Mutations in a nanobody directed at an Acidianus DUF309 protein

The target was the DUF309 domain-containing protein from Acidianus.

Target sequence: MERKIYFYDKEKYFPLIKQFLRERGINVIDVRLCKYMEVDAEGNVEDILGKANFIVDTKNLEEGNFFYLFSEGRFWEAHESLEKIWRTKDGKEKDFQQSLILIATAMLKYCKGEKDIAFKLIMNAREILGKTTNNELLEFLKNIIVQK

Starting nanobody, numbered sequentially along the chain: EVQLLESGGGLVQAGDSLRLSCAASGRTLFTYDVGWFRQAPGKEREFVAAINWIEGSTYYADSVKGRFTISRDNAKNTVYLQMNSLKPEDTAIYYCAAAFDVDYNYPELSGEYAYWGQGTQVTVSS

Predicted structure:
């Protein structure tokens, strides 16, 4: 079975859902909760949880989609869109990509109600961004934060 | 596609110390929670220790508290398990496990972890 992300209404989430799916033969990579409940797994998740709102195939994740994915509340995908690029960068560009990864992770923690952790991640990202220059990204992040 | 590799296992005497390492390839561990589990022959896999990547909060099984210490080095992309005062009962295959977001109400549940290493053998003779 290929790895896919199944997107459900967030209200379908329940504690220990990862273990519940694994006990039923699903190779669960993660379950993430924000705009959607995202079930990242190999196996037929829909046989257990019902029809997903939509499904994304993880082998087709493209670099450079961070801002779109972030604006859609798909923060893990935003994170992943930079991981391959980040590994090939150095210096200021690597720091910049790392800060974006931290910001995406912060939003995942915020969505779980872990606001103190989310704030700490944002502060870490701000510290790293202070070492780099990128006005376009800073303007984008400010616009996303203001729109909430 | 996180690949975890444990190292540092071996044969030691009771009372000795060992440090296990869990290194990742394919991506960094700096946004992942990491746990150590162990399995002795004929027994179920059991929780040993876990570390939260953000706050560094640590969790230990009662059987290892005070003897084992979990730590992480983000620069080296590695998590360590320092095992002191080893006993024959610590003999097991030790597994490193990771997940992007472990439920901290249940850090001891293996079902919370998505990625698993191959394991490293620790044998403690009397």
């Amino acid at each position: 079975m290929e790895r896919k992300i199944y997107f459900y209404d967030k209200e379908k989430y329940f504690p220990l859902i990862k273990q519940f799916l694994r006990e039923r033969g699903i190779n669960v990579i993660d379950v993430r909760l924000c705009k959607y409940m995202e079930v990242d797994a190999e196996g037929n998740v829909e046989d257990i949880l019902g029809k997903a709102n939509f499904i994304v195939d993880t082998k087709n994740l493209e670099e450079g989609n961070f801002f779109y994915l972030f604006s859609e509340g798909r923060f893990w995908e935003a994170h992943e869109s930079l991981e391959k690029i980040w590994r090939t960068k150095d210096g200021k560009e690597k720091d910049f990509q790392q800060s974006l990864i931290l910001i995406a992770t912060a939003m995942l923690k915020y969505c779980k109600g872990e606001k103190d952790i989310a704030f700490k991640l944002i502060m870490n990202a701000r510290e790293i961004l202070g070492k780099t220059t990128n006005n376009e990204l800073l303007e984008f992040l400010k616009n996303i934060i203001v729109q909430k | 596609e996180v690949q975890l590799l444990e190292s540092g296992g071996g044969l030691v005497q009771a009372g000795d110390s060992l440090r296990l390492s869990c290194a990742a390839s394919g991506r960094t561990l700096f946004t992942y929670d990491v746990g150590w589990f162990r399995q002795a022959p004929g027994k179920e896999r059991e929780f040993v220790a876990a570390i939260n990547w953000i706050e560094g909060s640590t969790y230990y099984a009662d059987s290892v508290k005070g003897r084992f210490t979990i730590s992480r080095d983000n620069a080296k992309n590695t998590v360590y398990l320092q095992m002191n005062s080893l006993k024959p009962e610590d003999t097991a295959i030790y597994y490193c496990a990771a997940a992007f977001d472990v439920d901290y109400n249940y850090p001891e549940l293996s079902g919370e972890y998505a990625y698993w290493g191959q394991g490293t053998q620790v044998t403690v003779s009397s």

All structures and binding effects described here were computed and would need to be confirmed by experiment.

1. The candidate with Y to M at position 104 was predicted to gain affinity over the starting design. This CDR3 tyrosine had only grazed target K109, and methionine made no lasting contact, so the contacts did not explain the gain. The candidate became the reference, the best design so far and the basis for further mutations.

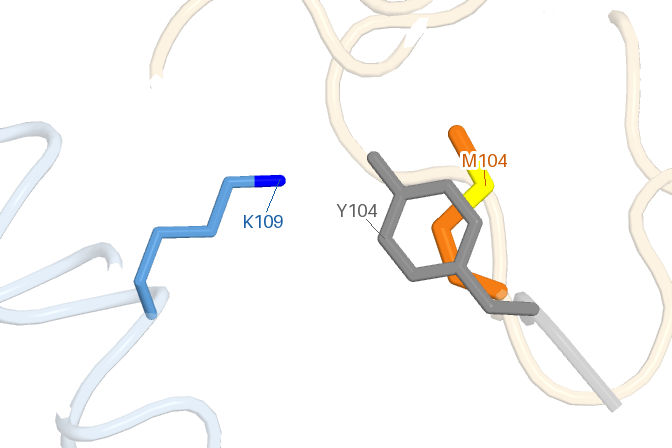
Y to M at position 104 near target K109, with the old side chain gray, the new one orange and the target blue. The close-ups each come from a single predicted structure, whose polar contacts are dashed; some don't hold up in repeat predictions, and the text doesn't count them.

2. With F to S at position 30 and Y to Q at position 113, the nanobody was predicted to bind far worse, and no reliable pose emerged. In the reference, CDR1 F30 lay against target I101 and L102, whereas CDR3 Y113 merely brushed target R22. Lost hydrophobic packing seemed the likelier cause, although neither mutation was isolated. Both were discarded.

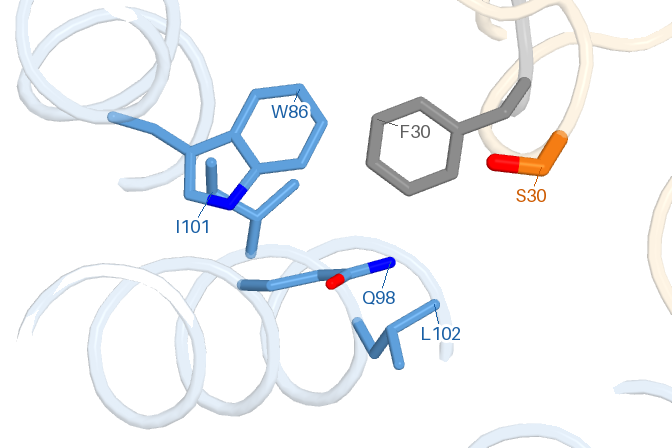
F to S at position 30, with target W86, Q98, I101 and L102.

3. Introducing T to I at position 31, F to L at position 100 and D to M at position 103 sharply lowered predicted affinity. Binder T31 had hydrogen-bonded to target H79, F100 had packed against target W76, H79 and L108, and D103 had made only marginal contact. The candidate could not be placed confidently and was rejected; losing the hydroxyl or the aromatic ring may have contributed.

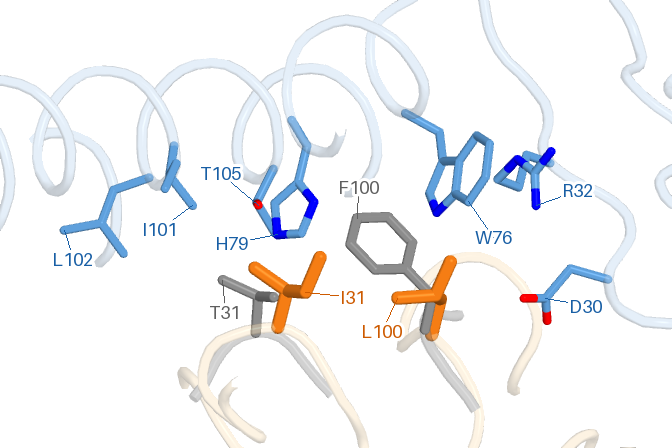
F to L at position 100 and T to I at position 31, overlaid on the reference pose near target W76, H79 and T105.

4. Changing L to Y at position 109 and S to N at position 110 was neutral for predicted binding. The pose shifted: in CDR3, Y109 packed against and hydrogen-bonded to target R22, while N110 found no stable partner. Gains, including a salt bridge from binder E112 to target R22, perhaps offset contacts lost with target L16, K18 and T105. The reference was retained.

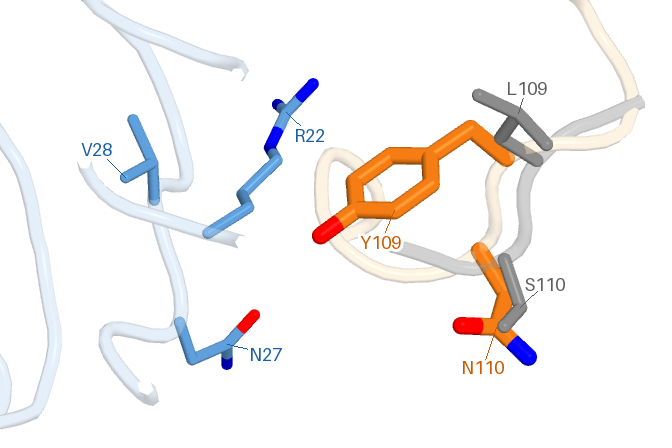
L to Y at position 109 and S to N at position 110 near target R22, with the old binder overlaid on the new pose.

5. With R to Y at position 27, F to Q at position 100 and V to Y at position 102, the modelled interaction suffered greatly. Binder R27 had formed a salt bridge with target E80, F100 had met a largely aromatic patch, and V102 had scarcely reached the target. The pose was uncertain and no single mutation could be blamed; none was kept.

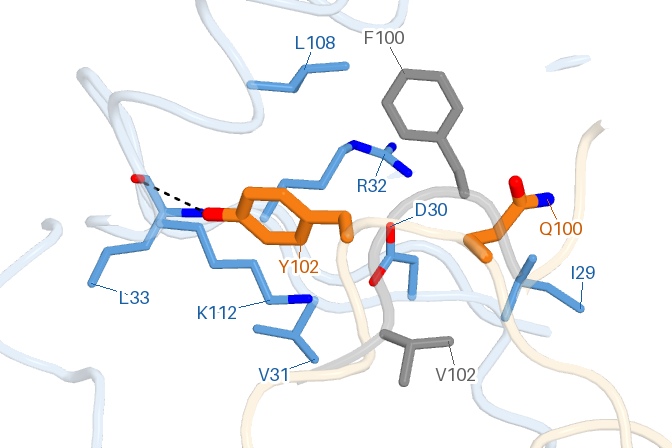
F to Q at position 100 and V to Y at position 102, with target D30, R32, L108 and K112.

6. The candidate with F to Y at position 100 alone lost much of its predicted affinity and was set aside. The added hydroxyl may have been hard to accommodate beside target W76, H79 and L108 in this sequence background, but without a dependable pose that remained conjecture.

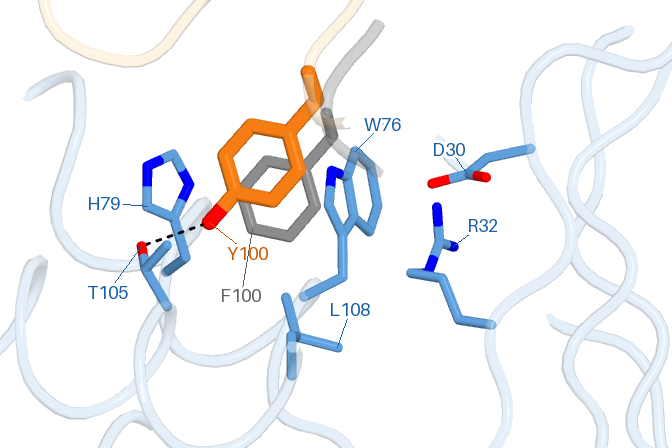
F to Y at position 100, with target R32, W76, H79 and L108.

7. With I to W at position 54, the nanobody was expected to bind about as well as the reference. The CDR2 isoleucine had rested on target L121, and the larger indole also reached Q98, L102 and N124. However, binder R27, F30 and T31 lost some packing, which possibly cancelled the benefit. I54 was retained.

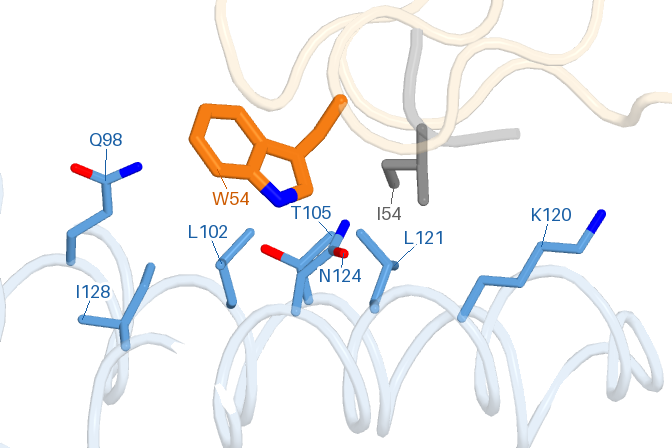
I to W at position 54, with target Q98, L102, L121 and N124.

8. Introducing R to Y at position 27 alone lowered predicted affinity and left the pose unresolved. The CDR1 arginine had paired with target E80 and lain against E83. An uncharged tyrosine cannot form that salt bridge, suggesting that this acidic stretch of helix favored a positive partner. R27 stayed.

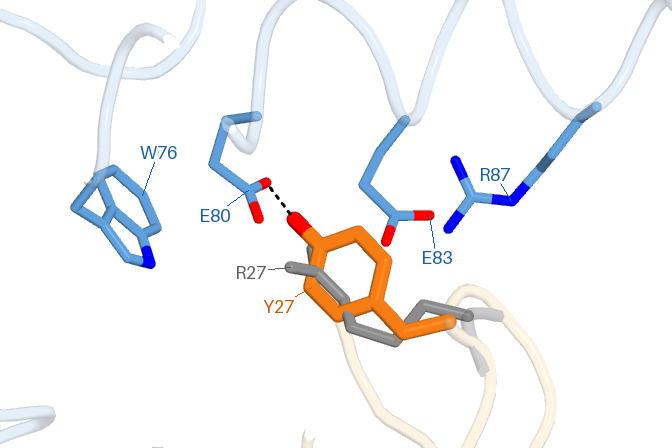
R to Y at position 27, with target W76, E80, E83 and R87.

9. The change of F to R at position 30 hurt predicted binding severely, gave no trustworthy pose and was dropped. A charged side chain was presumably ill suited to target I101 and L102, against which the phenyl ring had packed. This agreed with the earlier candidate carrying polar serine there.

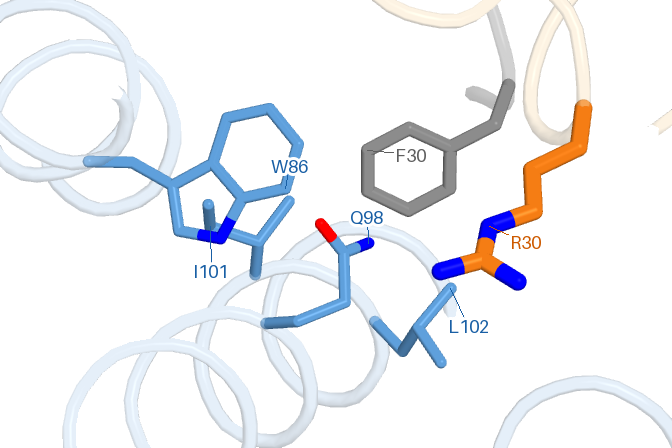
F to R at position 30, with target W86, Q98, I101 and L102.

10. With F to D at position 30, E to D at position 55 and G to N at position 111, the computed interaction deteriorated greatly. Binder E55 had contacted target I117 and K120, close to the like-charged D116, and G111 had made a backbone hydrogen bond to target R22. No convincing pose was found. Losing F30 might have sufficed, although the other mutations could have contributed; all were discarded.

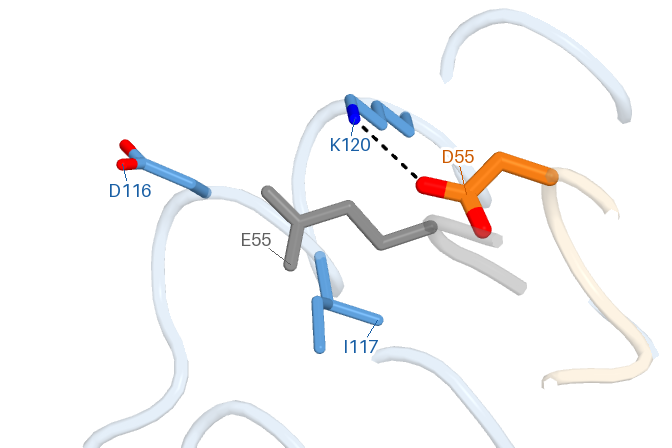
E to D at position 55, with target D116, I117 and K120.

11. The candidate with N to P at position 52 and G to T at position 111 gained predicted affinity and became the reference. Binder T111 preserved the backbone hydrogen bond to target R22 and added packing against Q19 and R22. In CDR2, P52 gave up the asparagine's faint contacts, while neighboring W53 engaged target T105 and L121. Binder L29 gained packing as T28, F30 and T31 lost some. Either mutation, or both, could have been responsible.

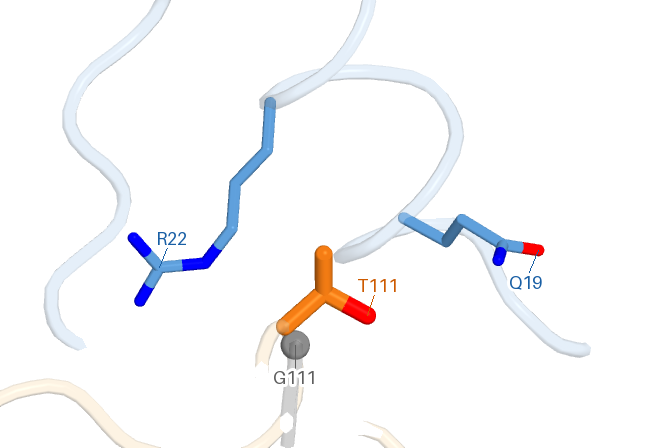
G to T at position 111, with target Q19 and R22.

12. With T to N at position 111, the nanobody was predicted to bind worse. Asparagine only skimmed target R22, and the backbone hydrogen bonds of binder residues 101, 111 and 113 disappeared. The branched threonine apparently seated CDR3 better against the target helix bearing Q19 and R22, and it was kept.

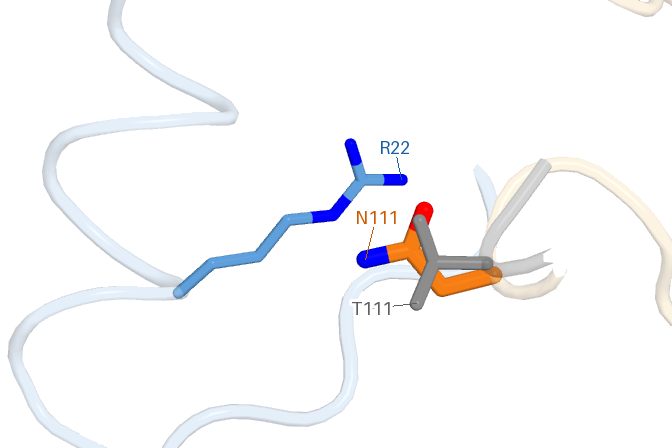
T to N at position 111 near target R22, with the old binder overlaid on the new pose.

13. Introducing R to N at position 27 and Y to H at position 32 greatly lowered predicted affinity, with no reliable placement on the target. Binder Y32 had lacked a steady contact, so losing the salt bridge from R27 to target E80 was the more plausible cause, as with tyrosine at position 27. The reference was unchanged.

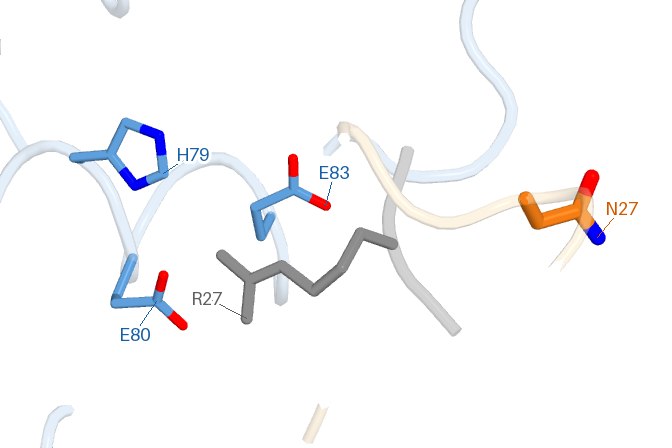
R to N at position 27, overlaid on the reference pose near target H79, E80 and E83.

14. Changing E to G at position 55, F to Y at position 100 and L to Y at position 109 helped predicted binding, and all three were carried forward. Binder Y100 kept the phenylalanine's packing, reached target R32 and hydrogen-bonded to H79. Y109 settled against target L16 and Q19, which leucine had only brushed, while position 55 remained marginal. Elsewhere, binder T28 and L29 met target W86 and binder D103 bonded to target Y13, although the salt bridge from D101 to target K109 was lost. Since Y100 alone had been strongly unfavorable and Y109 part of a neutral pair, the gain probably depended on the combination or on the intervening P52 and T111.

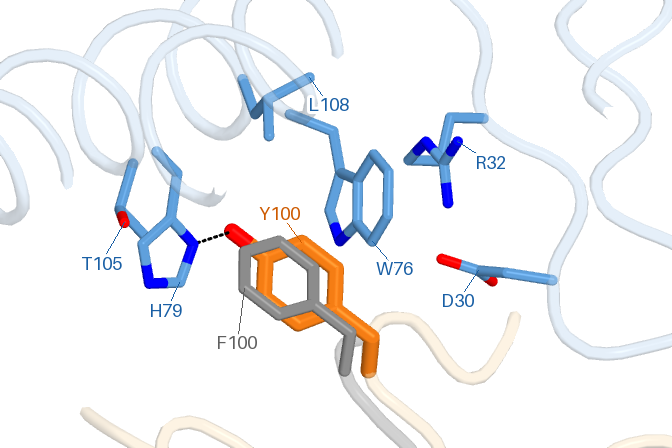
F to Y at position 100, with target R32, W76, H79 and L108.

15. With T to V at position 28 and I to Q at position 54, the predicted interaction suffered heavily. Binder T28 had hydrogen-bonded to target E83 and packed against W86, and I54 had rested on target L121. Valine lacks the hydroxyl and glutamine is polar, so either could have been at fault. The pose was indeterminate, and the reference stood.

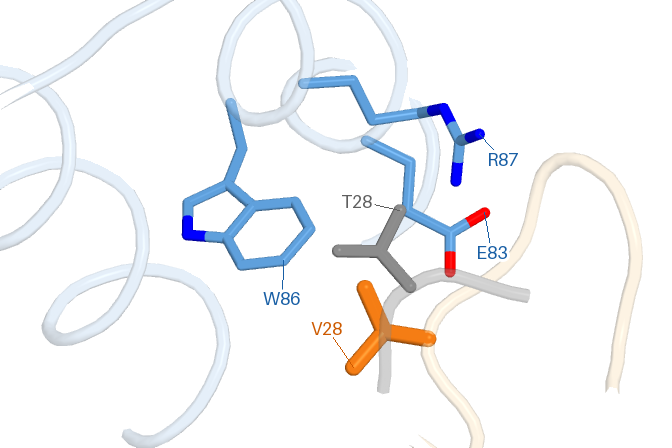
T to V at position 28, with target E83, W86 and R87.

The best design was candidate 14, carrying P52, G55, Y100, M104, Y109 and T111. It was predicted to bind far better than the starting nanobody, and its interface was modelled with moderate confidence.

Final sequence: EVQLLESGGGLVQAGDSLRLSCAASGRTLFTYDVGWFRQAPGKEREFVAAIPWIGGSTYYADSVKGRFTISRDNAKNTVYLQMNSLKPEDTAIYYCAAAYDVDMNYPEYSTEYAYWGQGTQVTVSS

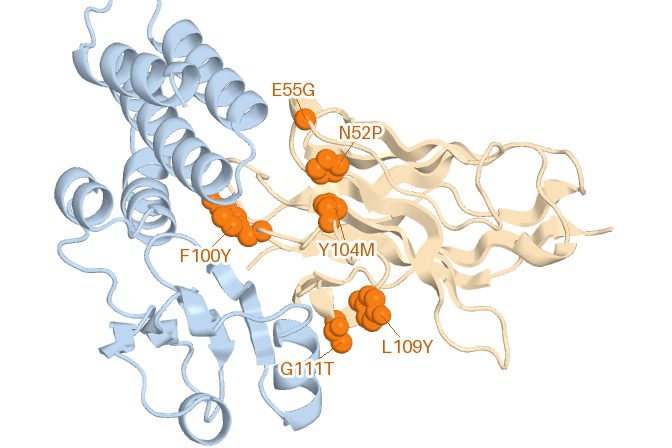
The final complex, with the target pale blue, the binder pale orange and side chains that differ from the start as orange spheres.

In CDR1, the predictions favored a positive R27 facing target E80, with a hydrogen-bonding T28 beside target E83. In CDR2, hydrophobic W53 and I54 covered target L121, and extra bulk at position 54 brought no net gain. In CDR3, they favored an aromatic ring at position 100 against target W76 and H79, with tyrosine succeeding only alongside other mutations. Binder Y106, Y109 and T111 packed along the target from P15 to R22, while acidic D101 and E112, never varied, paired with target K112 and K18, respectively. The predictions argued against neutralizing binder R27, placing asparagine at position 111, or making position 30 polar or charged, although F30 was no longer among the final contacts.